# Nanobody mutations against ribosomal protein bS20

The target is small ribosomal subunit protein bS20 from Bdellovibrionales.

Target sequence: MANHKSSVKRTRQTIKKQARNHVHKKEVGTFEKKLRAAISEKASDTALSLLKVFSKKINTAAQKGLFHQNKVARKVSRLAKQVNSLS

Starting nanobody, numbered sequentially along the chain: EVQLVESGGGLVRAGGSLRLSCAASLRTSSYEIIGFGWFRQDPGKEREFVAAIGWLTGRTSYPDSVKGRFTISKDNARNAVYLQMNNLKPEDTAVYYCAVRLIDLRLIEFKGYWGQGTQVTVSS

Here is the predicted structure of the unmutated complex.
């Protein structure tokens, strides 16, 4: 009754999607770590550049459903306040 | 890869002016520029910071030795920065280096590149 070839294809497709999602989430996390480090070091120009990149990356990921958009907006807002306080 | 092309150096009398230029040639769109700086070096000495400009903020920074005499500016469309040097003194004689700091978005790494340097000689 179950189509074995269809089941294998769906499993393989799920693994590929999970791998892509993991890479995207890891990328966002890496930029967040660098942004927070730049804020801690009070490196204002570095922090502003990283905020620009981080905001773009996390919003794109949220549009793909990898993060809740309300949580993304709140995180970006809080980090932007911290970056702006360095200038 | 990034290439920096410096120009504008030369020989000038004390009290004179020179304008240095530096343009970055970015071979890929995966770079995000953080800022540019100018440094100078006499033989046998460490490189001395001269000026910096933030790429997004336009915020500038100078040491006391050049403050009020040197002005860094930028042209974002050309990926270029300039150093206007006024009221030059013999102690300003050095090789001047342009530097860029950027983020490699693919590798998620900071990278820095130096130009080859341009000689500035201020005669008394």

All structures and binding effects here are computed, not measured.

## Around the target's Asp45 and Thr46

Q: Could tyrosine in place of Thr57, in the binder's CDR2, cost it some grip?

A: Yes, the predicted grip loosens greatly. Thr57 hydrogen-bonds to the target's Asp45, whereas the tyrosine design has no reliable pose. The large ring probably cannot put its hydroxyl in the same spot.

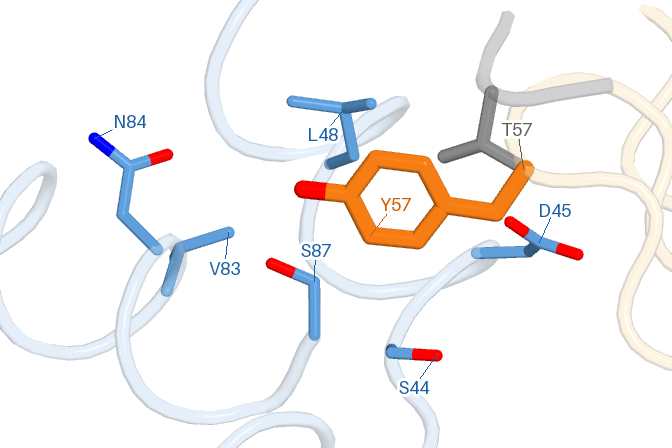
Tyrosine in place of Thr57 near the target's Ser44, Asp45 and Leu48, with the old side chain gray, the new one orange and target residues blue. Here and below, any dashes link polar atoms that lie close in one sampled model; the discussion ignores those that don't recur across predictions.

Q: Is arginine in place of the binder's Gly54, in CDR2, an upgrade over the baseline?

A: No, it is a large predicted downgrade. Gly54 only grazes the target's Asp45. Arginine could in principle pair with that acid, but no dependable complex emerges, suggesting too little room.

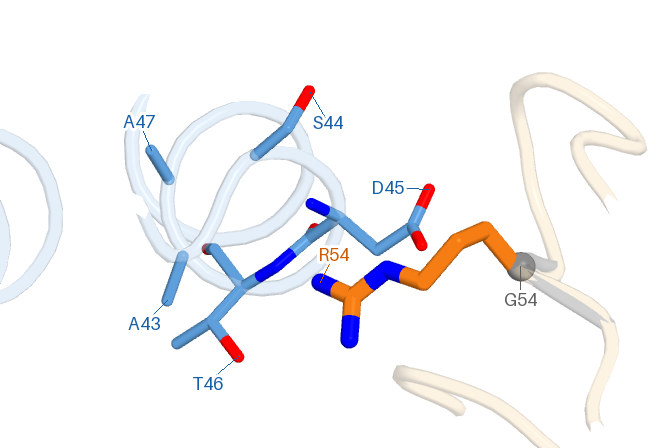
Arginine in place of Gly54, overlaid on the baseline pose, by the target's Ser44, Asp45 and Thr46.

Q: How does tyrosine in place of Phe110, in the binder's CDR3, affect the bound state?

A: The modelled bound state is stabilised, and this design becomes the baseline. Both rings lie against the target's Thr46 and Leu50. Tyrosine adds a hydroxyl, but the unchanged contacts do not explain the gain.

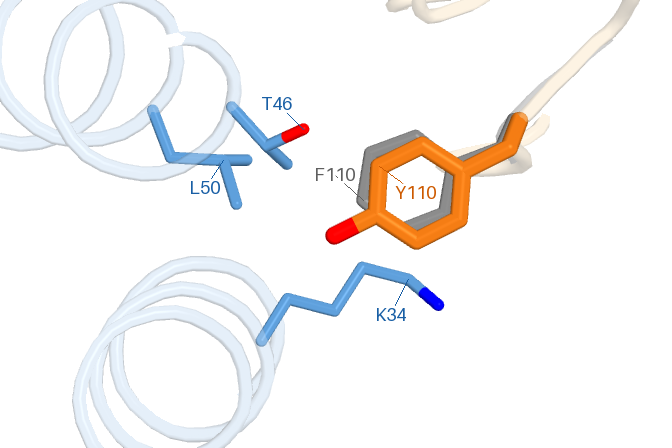
Tyrosine in place of Phe110, with the target's Lys34, Thr46 and Leu50.

Q: Does binding get worse or better with glycine in place of the binder's Arg101, in CDR3?

A: Much worse, the prediction says. Arg101 hydrogen-bonds to the target's Thr46 in the starting design but only brushes it in the baseline. With glycine the pose becomes uncertain, perhaps because arginine also supports the loop's shape.

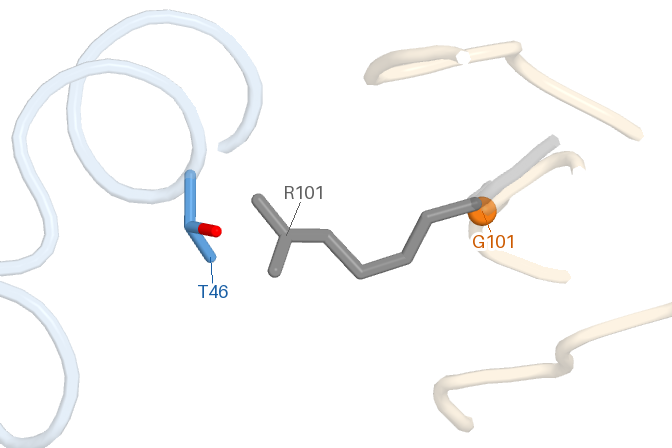
Glycine in place of Arg101, near the target's Thr46.

Q: Could asparagine in place of Ile34, in the binder's CDR1, weaken its hold?

A: Yes, the predicted hold weakens sharply. Ile34 rests against the target's Asp45 and Thr46, while asparagine hydrogen-bonds to Thr46 and the pose shifts. The binder's Trp55 and Leu56 gain backbone hydrogen bonds to Asp45, but its Glu32 loses the target's Lys52 and Val53. New polar bonds apparently cannot make up for the lost fit.

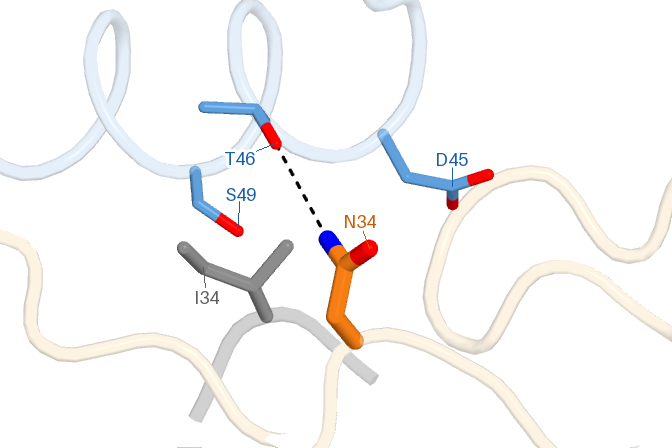
Asparagine in place of Ile34, with the target's Asp45, Thr46 and Ser49.

Q: Is lysine in place of the binder's Gly54 an upgrade?

A: No, it is a steep computed downgrade. Glycine's faint contact with the target's Asp45 gives way to an unresolved binding mode. As with arginine, bulk or added charge may be the obstacle.

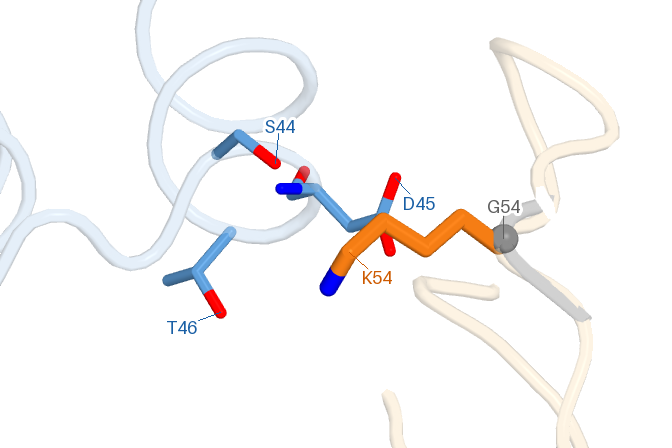
Lysine in place of Gly54, overlaid on the baseline pose, by the target's Ser44, Asp45 and Thr46.

## The target's helix from Leu48 to Val53

Q: How would you characterise the impact of isoleucine in place of Leu56, in the binder's CDR2?

A: The predicted bound state is destabilised. Isoleucine keeps leucine's contacts with the target's Leu48 and Ser49 and adds a backbone hydrogen bond to Asp45. However, the binder's Glu32 stops packing against the target's Lys52, and its Arg59 loses a hydrogen bond to Ser44. Branching nearer the backbone may nudge the loops out of position.

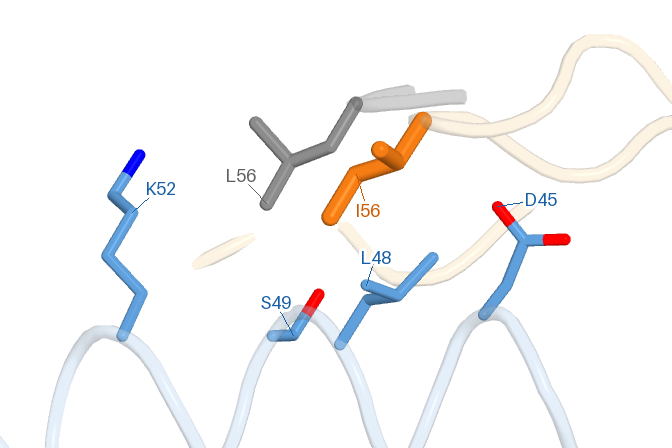
Isoleucine in place of Leu56, with the target's Asp45, Leu48, Ser49 and Lys52.

Q: Is binding worse or better with tyrosine in place of Glu32, in the binder's CDR1?

A: Far worse, most likely. Glu32 lies against the target's Lys52 and Val53 and forms a salt bridge with the lysine. Uncharged tyrosine touches Ser49 and Val53 but gives up that bridge, a plausible cause. The binder's Ile103 and Tyr110 also lose the target's Leu50.

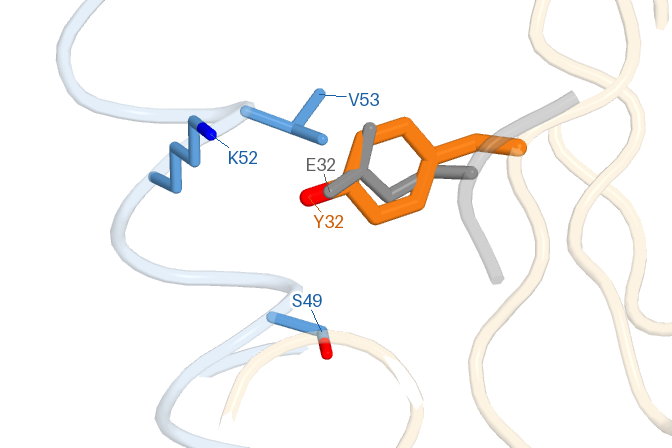
Tyrosine in place of Glu32, with the target's Ser49, Lys52 and Val53.

Q: Could arginine in place of the binder's Leu56 cost it some grip?

A: Yes, the modelled grip loosens markedly. Leucine sits against the target's Leu48 and Ser49, but the arginine design cannot be placed with confidence. A long, positive side chain probably suits this partly nonpolar patch near Lys52 poorly.

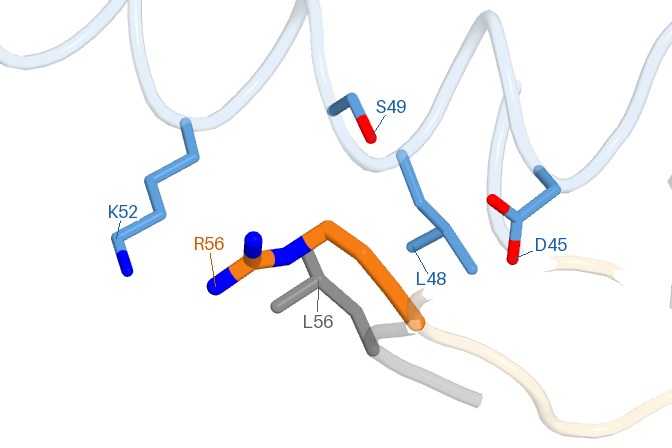
Arginine in place of Leu56, with the target's Asp45, Leu48, Ser49 and Lys52.

Q: Is aspartate in place of the binder's Glu32 an upgrade?

A: No, it is a major predicted downgrade, with no trustworthy pose. Aspartate keeps the charge but is one carbon shorter, so reaching the target's Lys52 and Val53 may take glutamate's length.

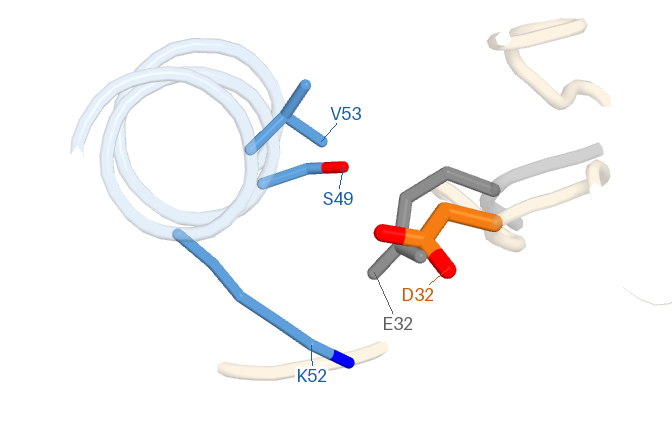
Aspartate in place of Glu32, with the target's Ser49, Lys52 and Val53.

## The target's Phe31 patch

Q: What does threonine in place of Ile108, in the binder's CDR3, do to the bound state?

A: The computed bound state is strongly destabilised. Ile108 spans the target's Glu27, Thr30, Phe31 and Lys34. Threonine packs against only Thr30 and Phe31, with a backbone hydrogen bond to Lys34, and the binder's Tyr110 loses the target's Leu50. The smaller, more polar side chain seems to cover too little of the patch.

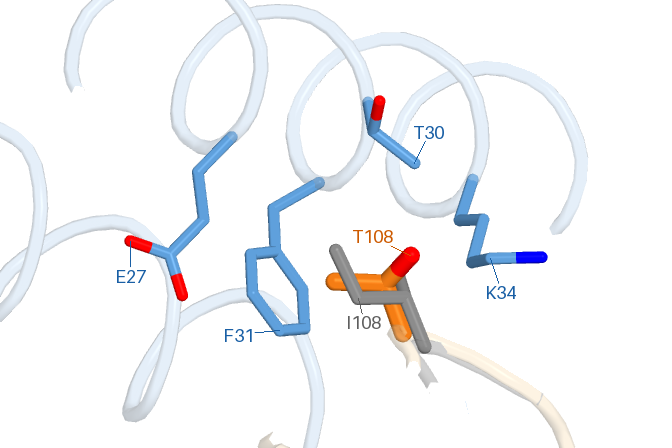
Threonine in place of Ile108, with the target's Glu27, Thr30, Phe31 and Lys34.

Q: Does binding get worse or better with phenylalanine in place of Leu105, in the binder's CDR3?

A: Much worse, most likely. Leu105 nestles against the target's Phe31 and Val53, while phenylalanine leaves the pose in doubt. Both are hydrophobic, so the ring's size or rigidity is the probable obstacle.

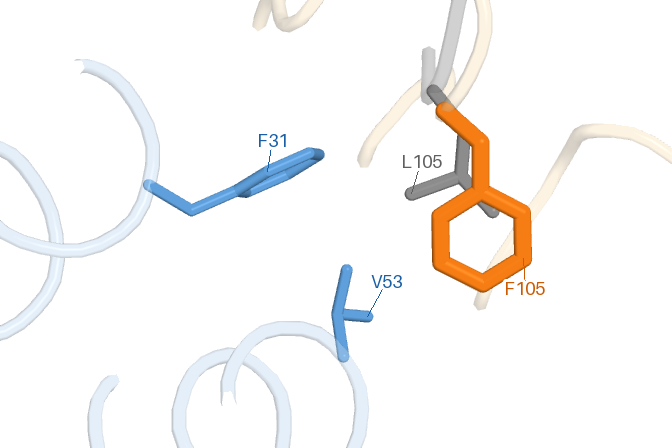
Phenylalanine in place of Leu105, with the target's Phe31 and Val53.

## The binder's CDR1 and CDR2

Q: Could phenylalanine in place of the binder's Leu56 loosen its grip?

A: Yes, the predicted grip loosens severely. Leucine's fit against the target's Leu48 and Ser49 gives way to no convincing arrangement. Together with isoleucine and arginine, this suggests the site selects for leucine's shape.

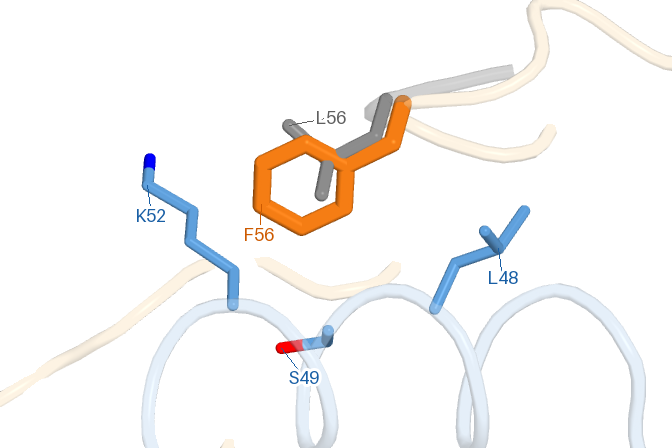
Phenylalanine in place of Leu56, with the target's Leu48, Ser49 and Lys52.

Q: Is isoleucine in place of the binder's Glu32 an upgrade?

A: No, it is a large modelled downgrade, without a settled pose. Isoleucine cannot form glutamate's salt bridge to the target's Lys52. All three replacements point to a need for both charge and reach.

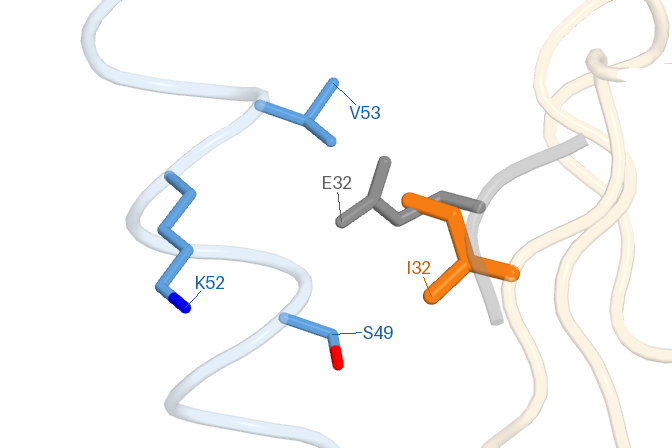
Isoleucine in place of Glu32, with the target's Ser49, Lys52 and Val53.

Q: How does leucine in place of the binder's Ile34 affect the bound state?

A: The predicted bound state is greatly destabilised. Isoleucine's packing against the target's Asp45 and Thr46 is replaced by an ill-defined complex. Leucine, like asparagine, branches farther from the backbone, so shape probably matters as well as hydrophobicity.

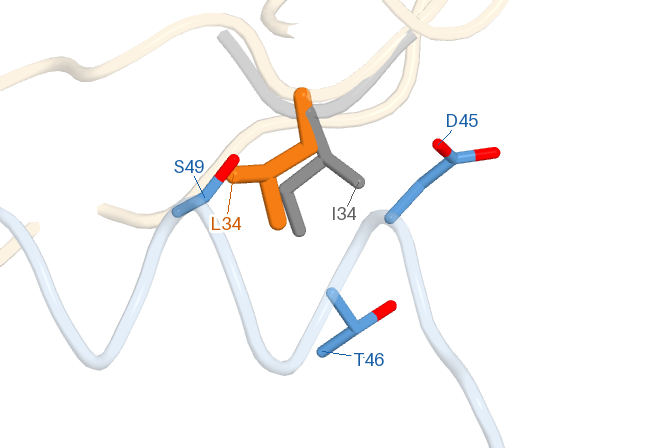
Leucine in place of Ile34, overlaid on the baseline pose, with the target's Asp45, Thr46 and Ser49.

Q: Is binding worse or better with aspartate in place of Ser30, in the binder's CDR1?

A: Better, most likely, and this design becomes the baseline, retaining Tyr110. Neither residue contacts the target consistently. Elsewhere, the binder's Ile33 gains a backbone hydrogen bond to the target's Ser49, and its Leu56 now meets Lys52. The effect seems indirect, perhaps through loop shape or attraction to the lysine-rich target.

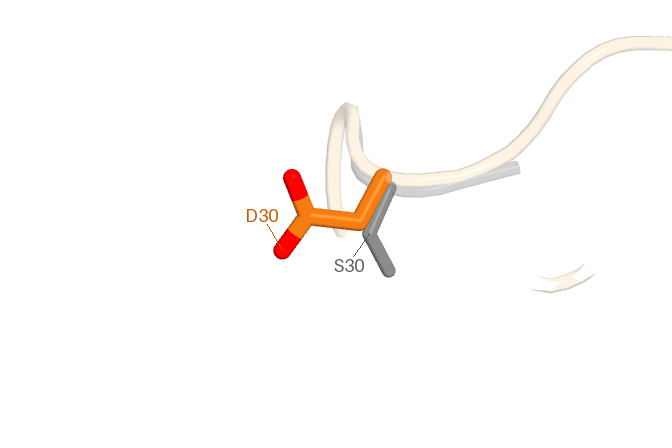
Aspartate in place of Ser30, with no target residue close enough to draw.

Q: Could serine in place of the binder's Thr57 cost it some grip?

A: No, the predicted grip tightens, and the mutation is kept. Both residues hydrogen-bond to the target's Asp45, so the contacts alone do not explain the gain. Given tyrosine's result, a smaller hydroxyl-bearing side chain may simply fit more easily.

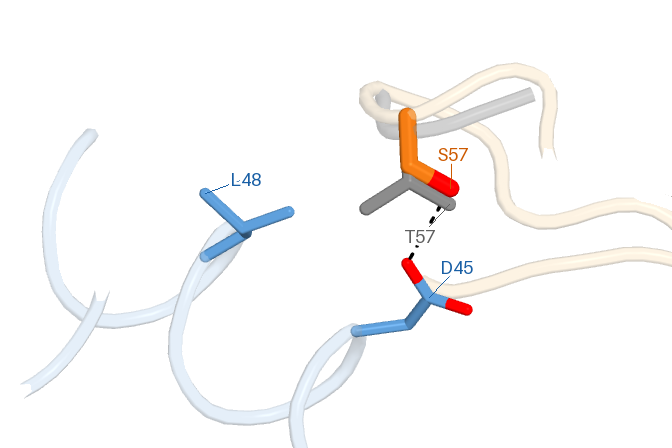
Serine in place of Thr57, with the target's Asp45 and Leu48.

## What bS20 wants from a binder

The best design carries Asp30, Ser57 and Tyr110. It is predicted to bind far better than the starting nanobody, with a confidently modelled interface.

Final sequence: EVQLVESGGGLVRAGGSLRLSCAASLRTSDYEIIGFGWFRQDPGKEREFVAAIGWLSGRTSYPDSVKGRFTISKDNARNAVYLQMNNLKPEDTAVYYCAVRLIDLRLIEYKGYWGQGTQVTVSS

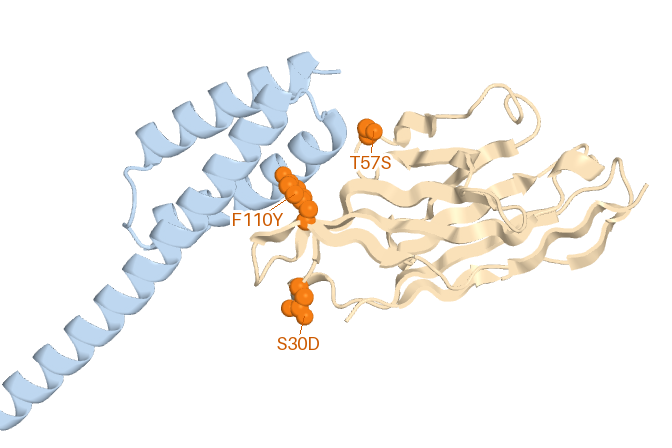
The whole final complex, with the target pale blue, the binder pale orange and side chains that differ from the start as orange spheres.

The predictions favor closely fitted hydrophobic side chains on the target's helices. In the binder's CDR3, Ile108 and Leu105 cover the target's Phe31 patch, while Ile103 and Tyr110 meet Leu50. In CDR1 and CDR2, Ile34 rests on the target's Asp45 and Thr46, and Leu56 on Leu48 and Lys52.

Among polar residues, they favor the binder's Glu32 paired with the target's Lys52, and a small Ser57 bonding to Asp45, which also forms a salt bridge with the binder's Arg59. Asp30, Gly54 and Arg101 are preferred despite little direct contact.

In the binder, the predictions argue against bulky replacements at 54, 56, 57 and 105, polar ones at 34 and 108, and a shorter or uncharged residue at 32. Even exchanging leucine and isoleucine at 34 or 56 weakens predicted binding.